The surface that this nanobody covered on its target, a cupin from Burkholderiales, was made up of helical residues, a loop with accessible backbone groups, and a neighbouring hydrophobic patch on the strands. All complexes described here were modelled, and the binding outcomes are predictions drawn from them, not measurements.

Target sequence: MNMIKKSWTDLSAESISEEAIRALHRPQENFKIYVNTYEAGASVPAKAGHAFVLYVLAGSCKISGDGKEVALSAAEWISLEKGAYTFDVVGNEDLKLVKVFSLS

Starting binder sequence: EVQLVESGGGLVQPGGSLRLSCTTSTSISSLVYLGWYRQAPGKQRELVASILFFGEIDYADSMKGRFTISRDNARNTVFLEMNNLTTEDTAVYYCNARRLNKGGTLTDYWGQGTQVTVSS

Predicted starting complex, target first:
């Protein structure tokens, strides 16, 4: 179980839109998609009942879970296993996330 | 511009197998989405299977267990392995690829399609 992040800059892109994320995860019935915005300085516990993909659309955060942590900023994404996590918003910007849970 | 060329279609009996190939004109590691779609006569084009650039694979429910999508980055090729075919699988199969634009939107590319016919 490694927390390995990826960046859209590896594909010569600067960002990804929410619409593009939804278009990439089809057929729609196989996914639950959540969009969250957290204020700068927030520390948010979250429990995930399924594995999920997390896309950072704005801001930066540190994700902690199961004795491991990873820092993510805009234009980055990561695949995570089910589990309990804490999302700490870092920096002065609000954090915007898209979480995509695979149900199959 | 990305060009896609499908091959491997043909006539097969029910219960048979086929392997479709799609060769891309660009590195497939630079694409965010590779997919197979199909369109039967008089029906809408529908997703069969897809693979995201980080390896997540999705199948339409009716294809699960029978079809396998895979890729070979060195050969710039995506595959669809189809097993236990039935007459309901008869369609033109299309390769789809998507590039993430700098502004965060997607550009779709489509091949010309390859005919699969399942008939006894």

Numbering runs sequentially along each chain and follows no antibody scheme. At the start, binder V32 and Y33 (CDR1), L52 (CDR2) and L106 (CDR3) gathered around target L24. Binder F53 and F54 in CDR2 both met target W77, while CDR3 ran along the target loop containing A13, I16 and S17. Each design was made from the best one so far, called the parent, and compared with it.

Mutating F to W at position 54 and L to H at position 100 in the binder was expected to lower affinity sharply. In the parent, F54 lay against target V53 and W77, and L100 in CDR3 against target W8, A13 and I16. The variant could not be placed reliably. A bulkier ring at one hydrophobic site or a polar one at the other could each have been responsible.

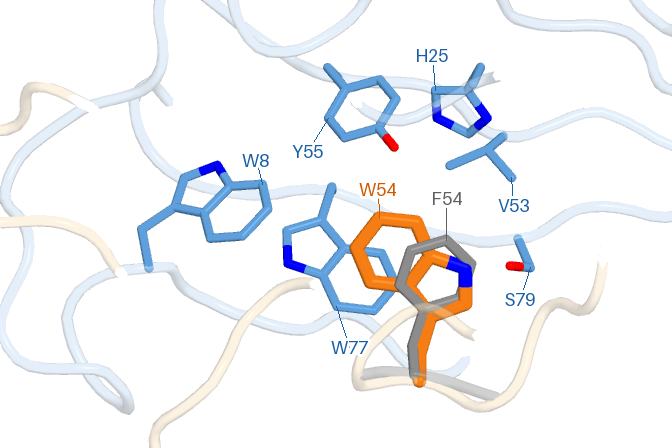
F to W at position 54, overlaid on the parent's pose, with the old side chain gray, the new one orange and target residues including V53 and W77 blue. Here and below, any dashes link polar atoms that lie close in one sampled model; the discussion ignores those that don't recur across predictions.

With Y to W at position 33 and K to L at position 102, the parent was predicted to remain much the better binder. Y33 had rested on target L24, whereas K102 in CDR3 only grazed the target loop from S12 to E14 and S15. No dependable pose emerged, so the effects of the larger ring and the lost charge could not be told apart.

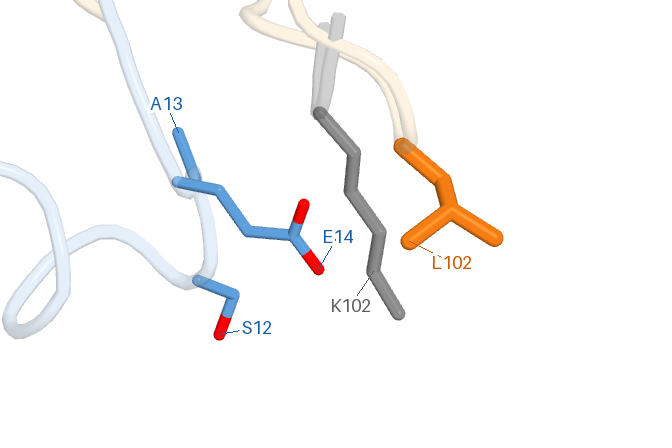
K to L at position 102, overlaid on the parent's pose beside target S12, A13 and E14.

The next design carried Y to R at position 59 and L to T at position 100, and fell far short of the parent in predicted binding. Y59 in CDR2 had made no consistent contact. Threonine is shorter and more polar than leucine and may have underfilled the site at target W8, A13 and I16, although there was no trustworthy pose to confirm this.

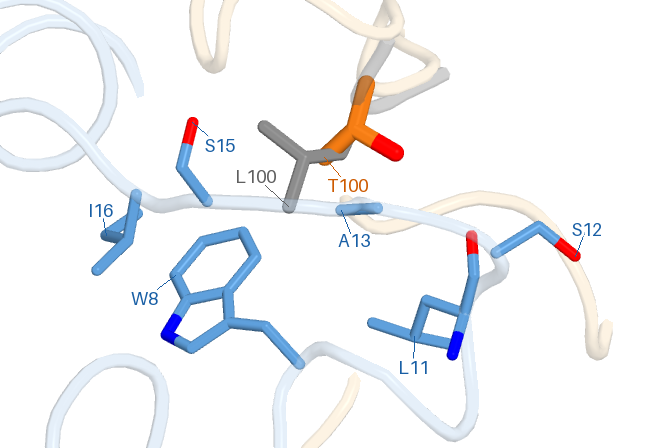
L to T at position 100, with target W8, A13 and I16 among the residues drawn.

For S to L at position 29 with E to K at position 56, the computed verdict was improved binding. Position 29 in CDR1 only brushed target L11 before and after. E56 in CDR2 had skimmed target H25, F31 and S102, whereas K56 settled against F31, plausibly laying its methylene chain on the ring. Elsewhere, binder K102 gained a salt bridge to target E14, and the backbone of binder G103 a hydrogen bond to target S15. Neither mutation was tested alone, and both were carried forward in the new parent.

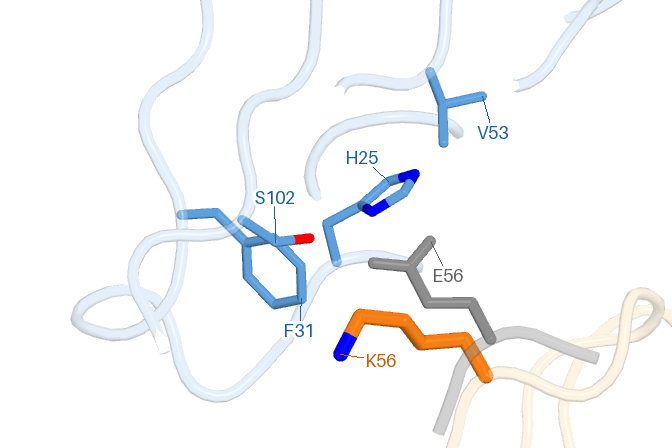
E to K at position 56, near target H25, F31, V53 and S102.

Changing S to W at position 50 and L to Y at position 106 was expected to weaken binding greatly. S50 in CDR2 had been just within reach of target R26, and L106 had covered target A20 and L24. Either large aromatic group might have crowded the interface, but the model found no convincing arrangement.

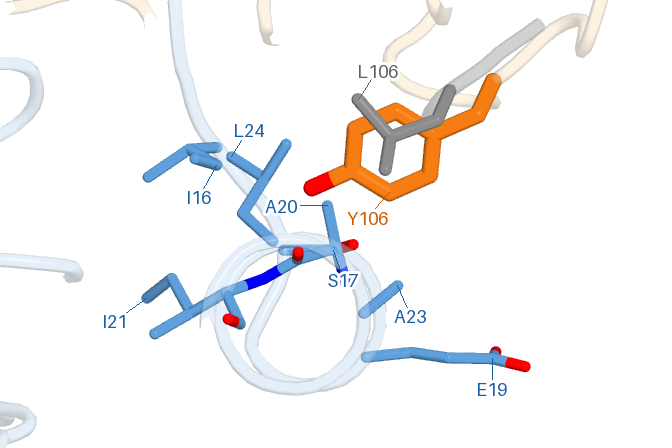
L to Y at position 106, overlaid on the parent's pose near target A20, A23 and L24.

After K to W at position 102, the parent was still the better binder by a wide predicted margin. Its K102 engaged target E14 through a backbone hydrogen bond, packing and the salt bridge. The variant had no reliable pose. Tryptophan cannot pair with the acid, and its bulk may also have disturbed the fit between the two loops.

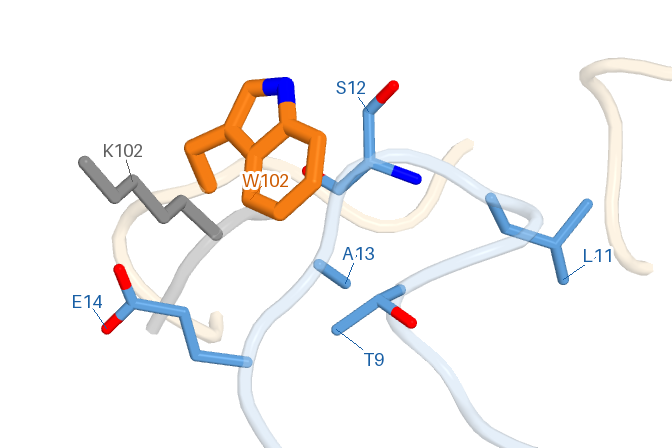
K to W at position 102, overlaid on the parent's pose near target S12, A13 and E14.

A design bearing R to I at position 98 and N to W at position 101, both in CDR3, heavily underperformed the parent in modelled binding. R98 had donated a hydrogen bond to the backbone of target A23, while N101 hardly reached target A13 and S15. An isoleucine side chain cannot supply that bond, but the pose was uncertain and the tryptophan may have contributed too.

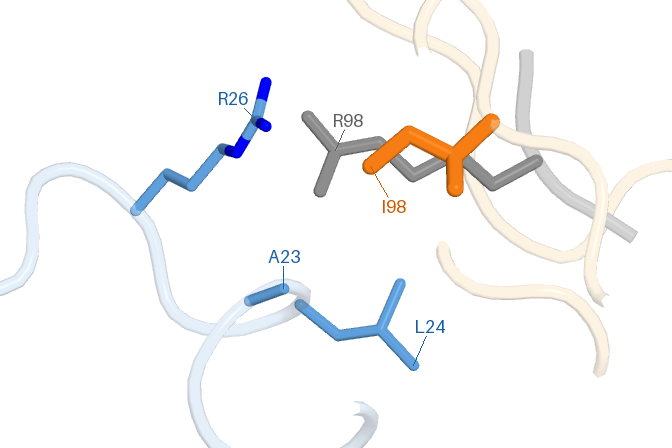
R to I at position 98, beside target A23, L24 and R26.

The predicted verdict on V to R at position 32 was much worse binding. V32 had been part of the nonpolar cluster around target L24, and the variant could not be docked with confidence. A long, charged side chain probably fitted poorly where a compact hydrophobic one had been.

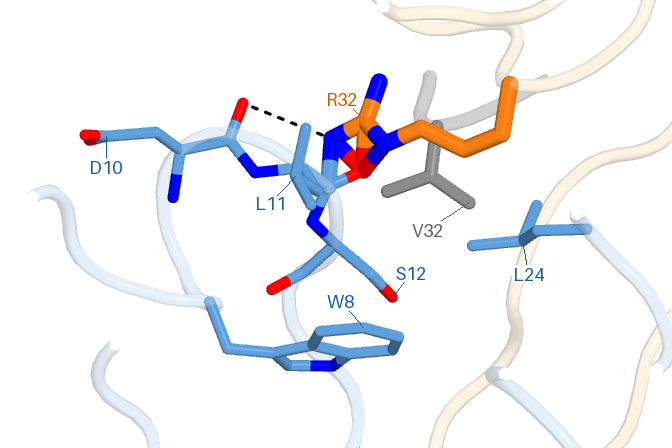
V to R at position 32, with target W8, L11 and L24 nearby.

Together, V to D at position 32 and F to W at position 53 were expected to cut affinity severely. In the parent, V32 touched target L24, and F53 touched target W8 and W77. No credible pose resulted. With the arginine result, this suggested that position 32 disfavours charge of either sign, though the enlarged ring at 53 could also explain the loss.

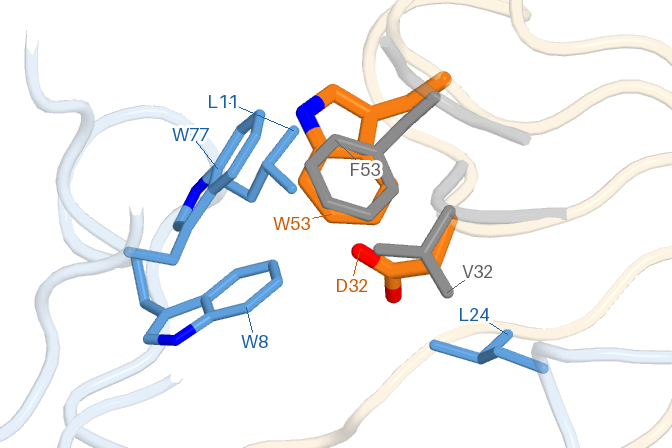
F to W at position 53 and V to D at position 32, overlaid on the parent's pose near target W8, L11, L24 and W77.

With Y to I at position 33, the parent was again predicted to bind better. I33 still met target L24, as the tyrosine had. However, binder L52 lost its contact with that leucine, and binder framework residue L47 came away from target R26 and P27. The tyrosine ring may therefore have helped to seat its neighbours.

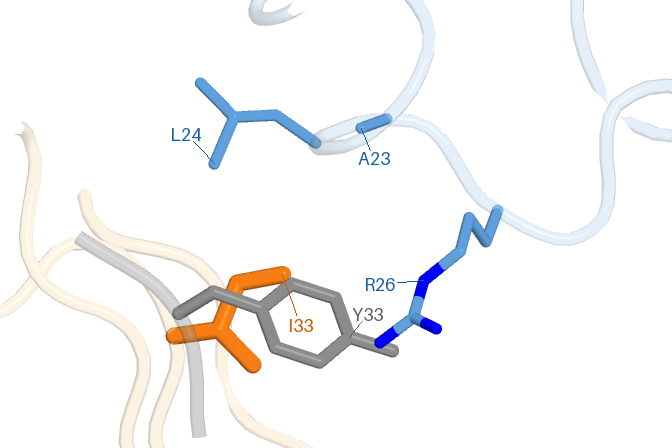
Y to I at position 33, next to target A23, L24 and R26.

The binder carrying F to Y at position 54 far outperformed the parent in predicted binding. The ring kept its contacts with target V53 and W77, and now also lay against target H25 and hydrogen-bonded to it. Binder D58 in CDR2 gained a hydrogen bond to target N30 as well. The added hydroxyl apparently found a polar partner at the edge of the hydrophobic patch without sacrificing the ring's fit. This design became the parent, retaining L29 and K56.

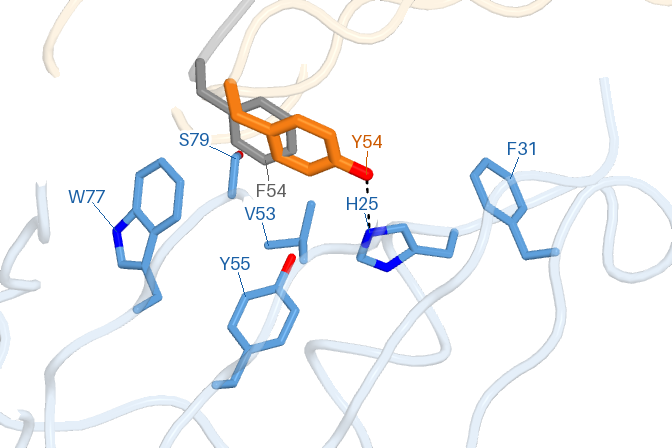
F to Y at position 54, among target H25, F31, V53 and W77.

For L to M at position 52 with K to R at position 102, the modelled verdict was weaker binding. M52 touched target L24 and H25 just as leucine had. R102 kept the backbone hydrogen bond with target E14 and added packing against it, while binder D58 lost contact with target F31. These modest differences did not clearly explain the decline.

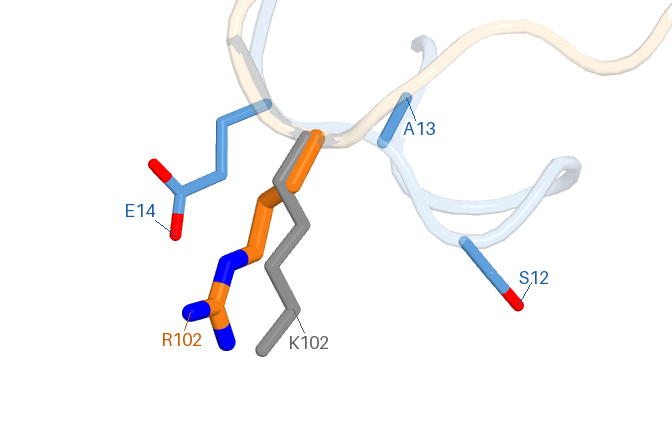
K to R at position 102, alongside target S12, A13 and E14.

Introducing G to D at position 103 and G to L at position 104 was expected to reduce affinity markedly. These CDR3 glycines had hydrogen-bonded through their backbones to target S15 and S17, respectively. The variant yielded no secure pose. Glycine permits close approach and unusual backbone angles, either of which the added side chains may have prevented.

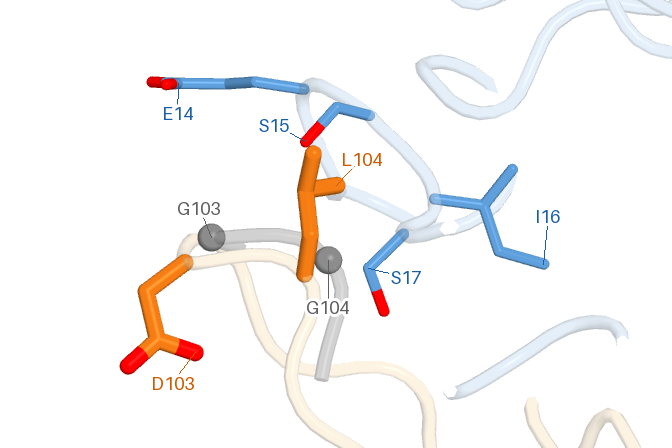
G to L at position 104 and G to D at position 103, overlaid on the parent's pose along target E14 to S17.

G to D at position 104, made alone, left the parent far ahead in predicted binding. D104 hydrogen-bonded to target S17 and touched target A20, but the glycine's backbone bonds to S17 were gone. Binder Y33 and L52 left target L24, and binder L47 left target P27, while binder V32 and F53 picked up target L11. The new bond seemed a poor substitute for backbone pairing.

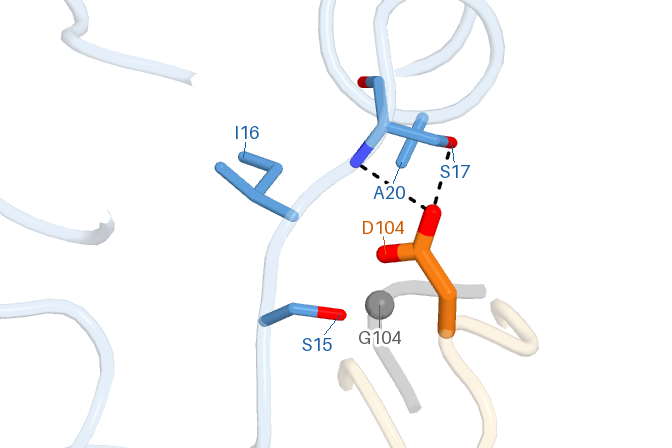
G to D at position 104, near target S15, I16, S17 and A20.

A design combining Y to H at position 33 and G to P at position 104 was predicted to bind far less well than the parent. The binder shifted, and H33 had no consistent contact where tyrosine had met target L24. P104, which lacks a backbone NH, lay on target E19 and A20 instead of bonding to S17. Binder L47 and L52 also lost their packing, and new contacts from binder F53 to target L11 and binder L100 to target L24 evidently did not compensate.

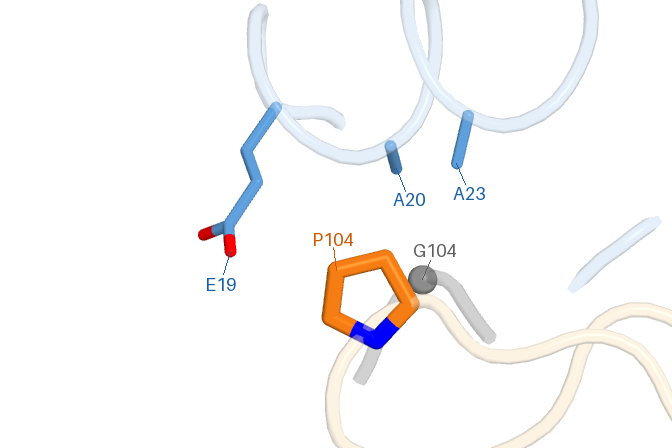
G to P at position 104, with the parent overlaid on the variant's pose near target E19, A20 and A23.

The computed verdict on R to K at position 98 with L to Y at position 106 was a steep loss of binding. The parent used R98 to bond to the backbone of target A23 and L106 to cover target A20 and L24; the variant's placement was unresolved. Lysine keeps the charge but may have lacked the reach. Tyrosine at 106 had now appeared in two poor designs, though never alone.

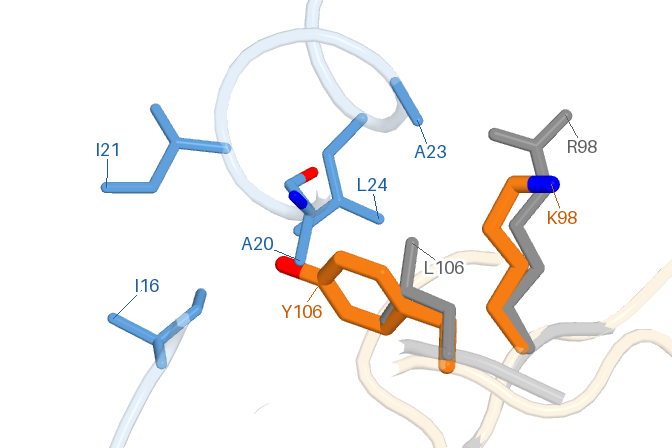
L to Y at position 106 and R to K at position 98, overlaid on the parent's pose by target A20, A23 and L24.

Mutating Y to W at position 33 and D to V at position 58 was expected to lower affinity substantially. W33 stayed on target L24 and V58 on target F31, but the aspartate's hydrogen bond to target N30 disappeared. Binder L52 also parted from target L24, and binder K56 from target F31. Both the missing bond and displacement by the larger ring were plausible causes.

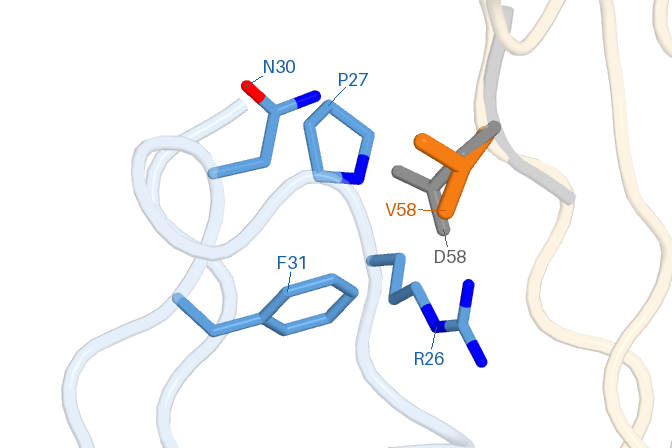
D to V at position 58, facing target R26, P27, N30 and F31.

With Y to P at position 54, the parent was predicted to be by far the stronger binder. Proline kept none of the tyrosine's contacts with target H25, V53 and W77. The pose moved, bringing binder V32 onto target L11 but breaking the links from binder L47, K56 and D58 to target P27, F31 and N30, respectively. Losing the ring, and perhaps constraining the backbone, appeared to unseat this side of the interface.

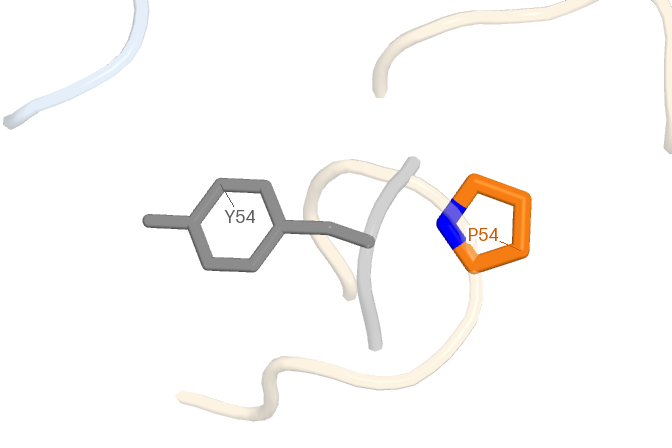
Y to P at position 54, with the parent overlaid on the variant's pose and no target residue close enough to draw.

The binder with L to F at position 100 underperformed the parent in modelled binding. Leucine had nestled among target W8, A13 and I16, whereas phenylalanine lay on target A20, suggesting that the rigid ring did not fit the same site. Binder V32 and F53 gained target L11, and binder L52 exchanged target H25 for F31. Binder L47 and D58 lost their packing on target P27 and F31, respectively.

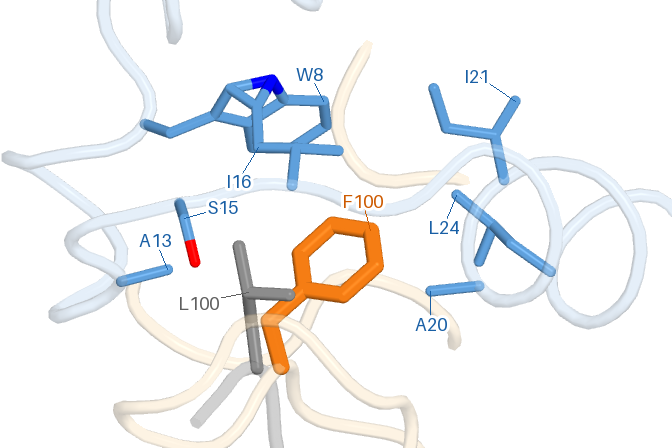
L to F at position 100, with target W8, A13, I16 and A20 among its neighbours.

The best design overall carried S to L at position 29, F to Y at position 54 and E to K at position 56. It was predicted to bind far better than the starting nanobody, with moderate confidence in the modelled interface.

Final binder sequence: EVQLVESGGGLVQPGGSLRLSCTTSTSILSLVYLGWYRQAPGKQRELVASILFYGKIDYADSMKGRFTISRDNARNTVFLEMNNLTTEDTAVYYCNARRLNKGGTLTDYWGQGTQVTVSS

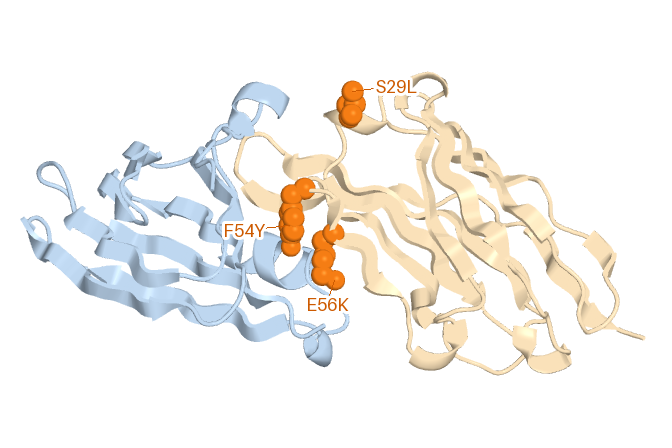
The whole final complex, with the target pale blue, the binder pale orange and the side chains that differ from the start as orange spheres.

For this target, the predictions favoured a binder that surrounds target L24 with closely fitted hydrophobic and aromatic side chains: V32, Y33, L52, F53 and L106. Binder F53 also covered target W8, Y55 and W77, and leucine at 100 suited the site at target W8, A13 and I16. The clearest preference was for tyrosine at 54, which combined packing on target V53 and W77 with a hydrogen bond to H25.

Around that core, the predictions favoured binder R98 for the backbone of target A23, binder D58 for target N30, and binder K56 against target F31, although the benefit of K56 was never separated from that of L29. In CDR3 they favoured K102, G103 and G104, whose backbones bonded to target E14, S15 and S17.

Single mutations argued against arginine at binder position 32, isoleucine at 33, proline at 54, phenylalanine at 100, tryptophan at 102 and aspartate at 104. Every design that introduced a tryptophan was predicted to bind far worse, though most carried a second mutation. On the whole, the models favoured keeping the existing packing and backbone pairing, and adding a polar group where the target already had a partner within reach.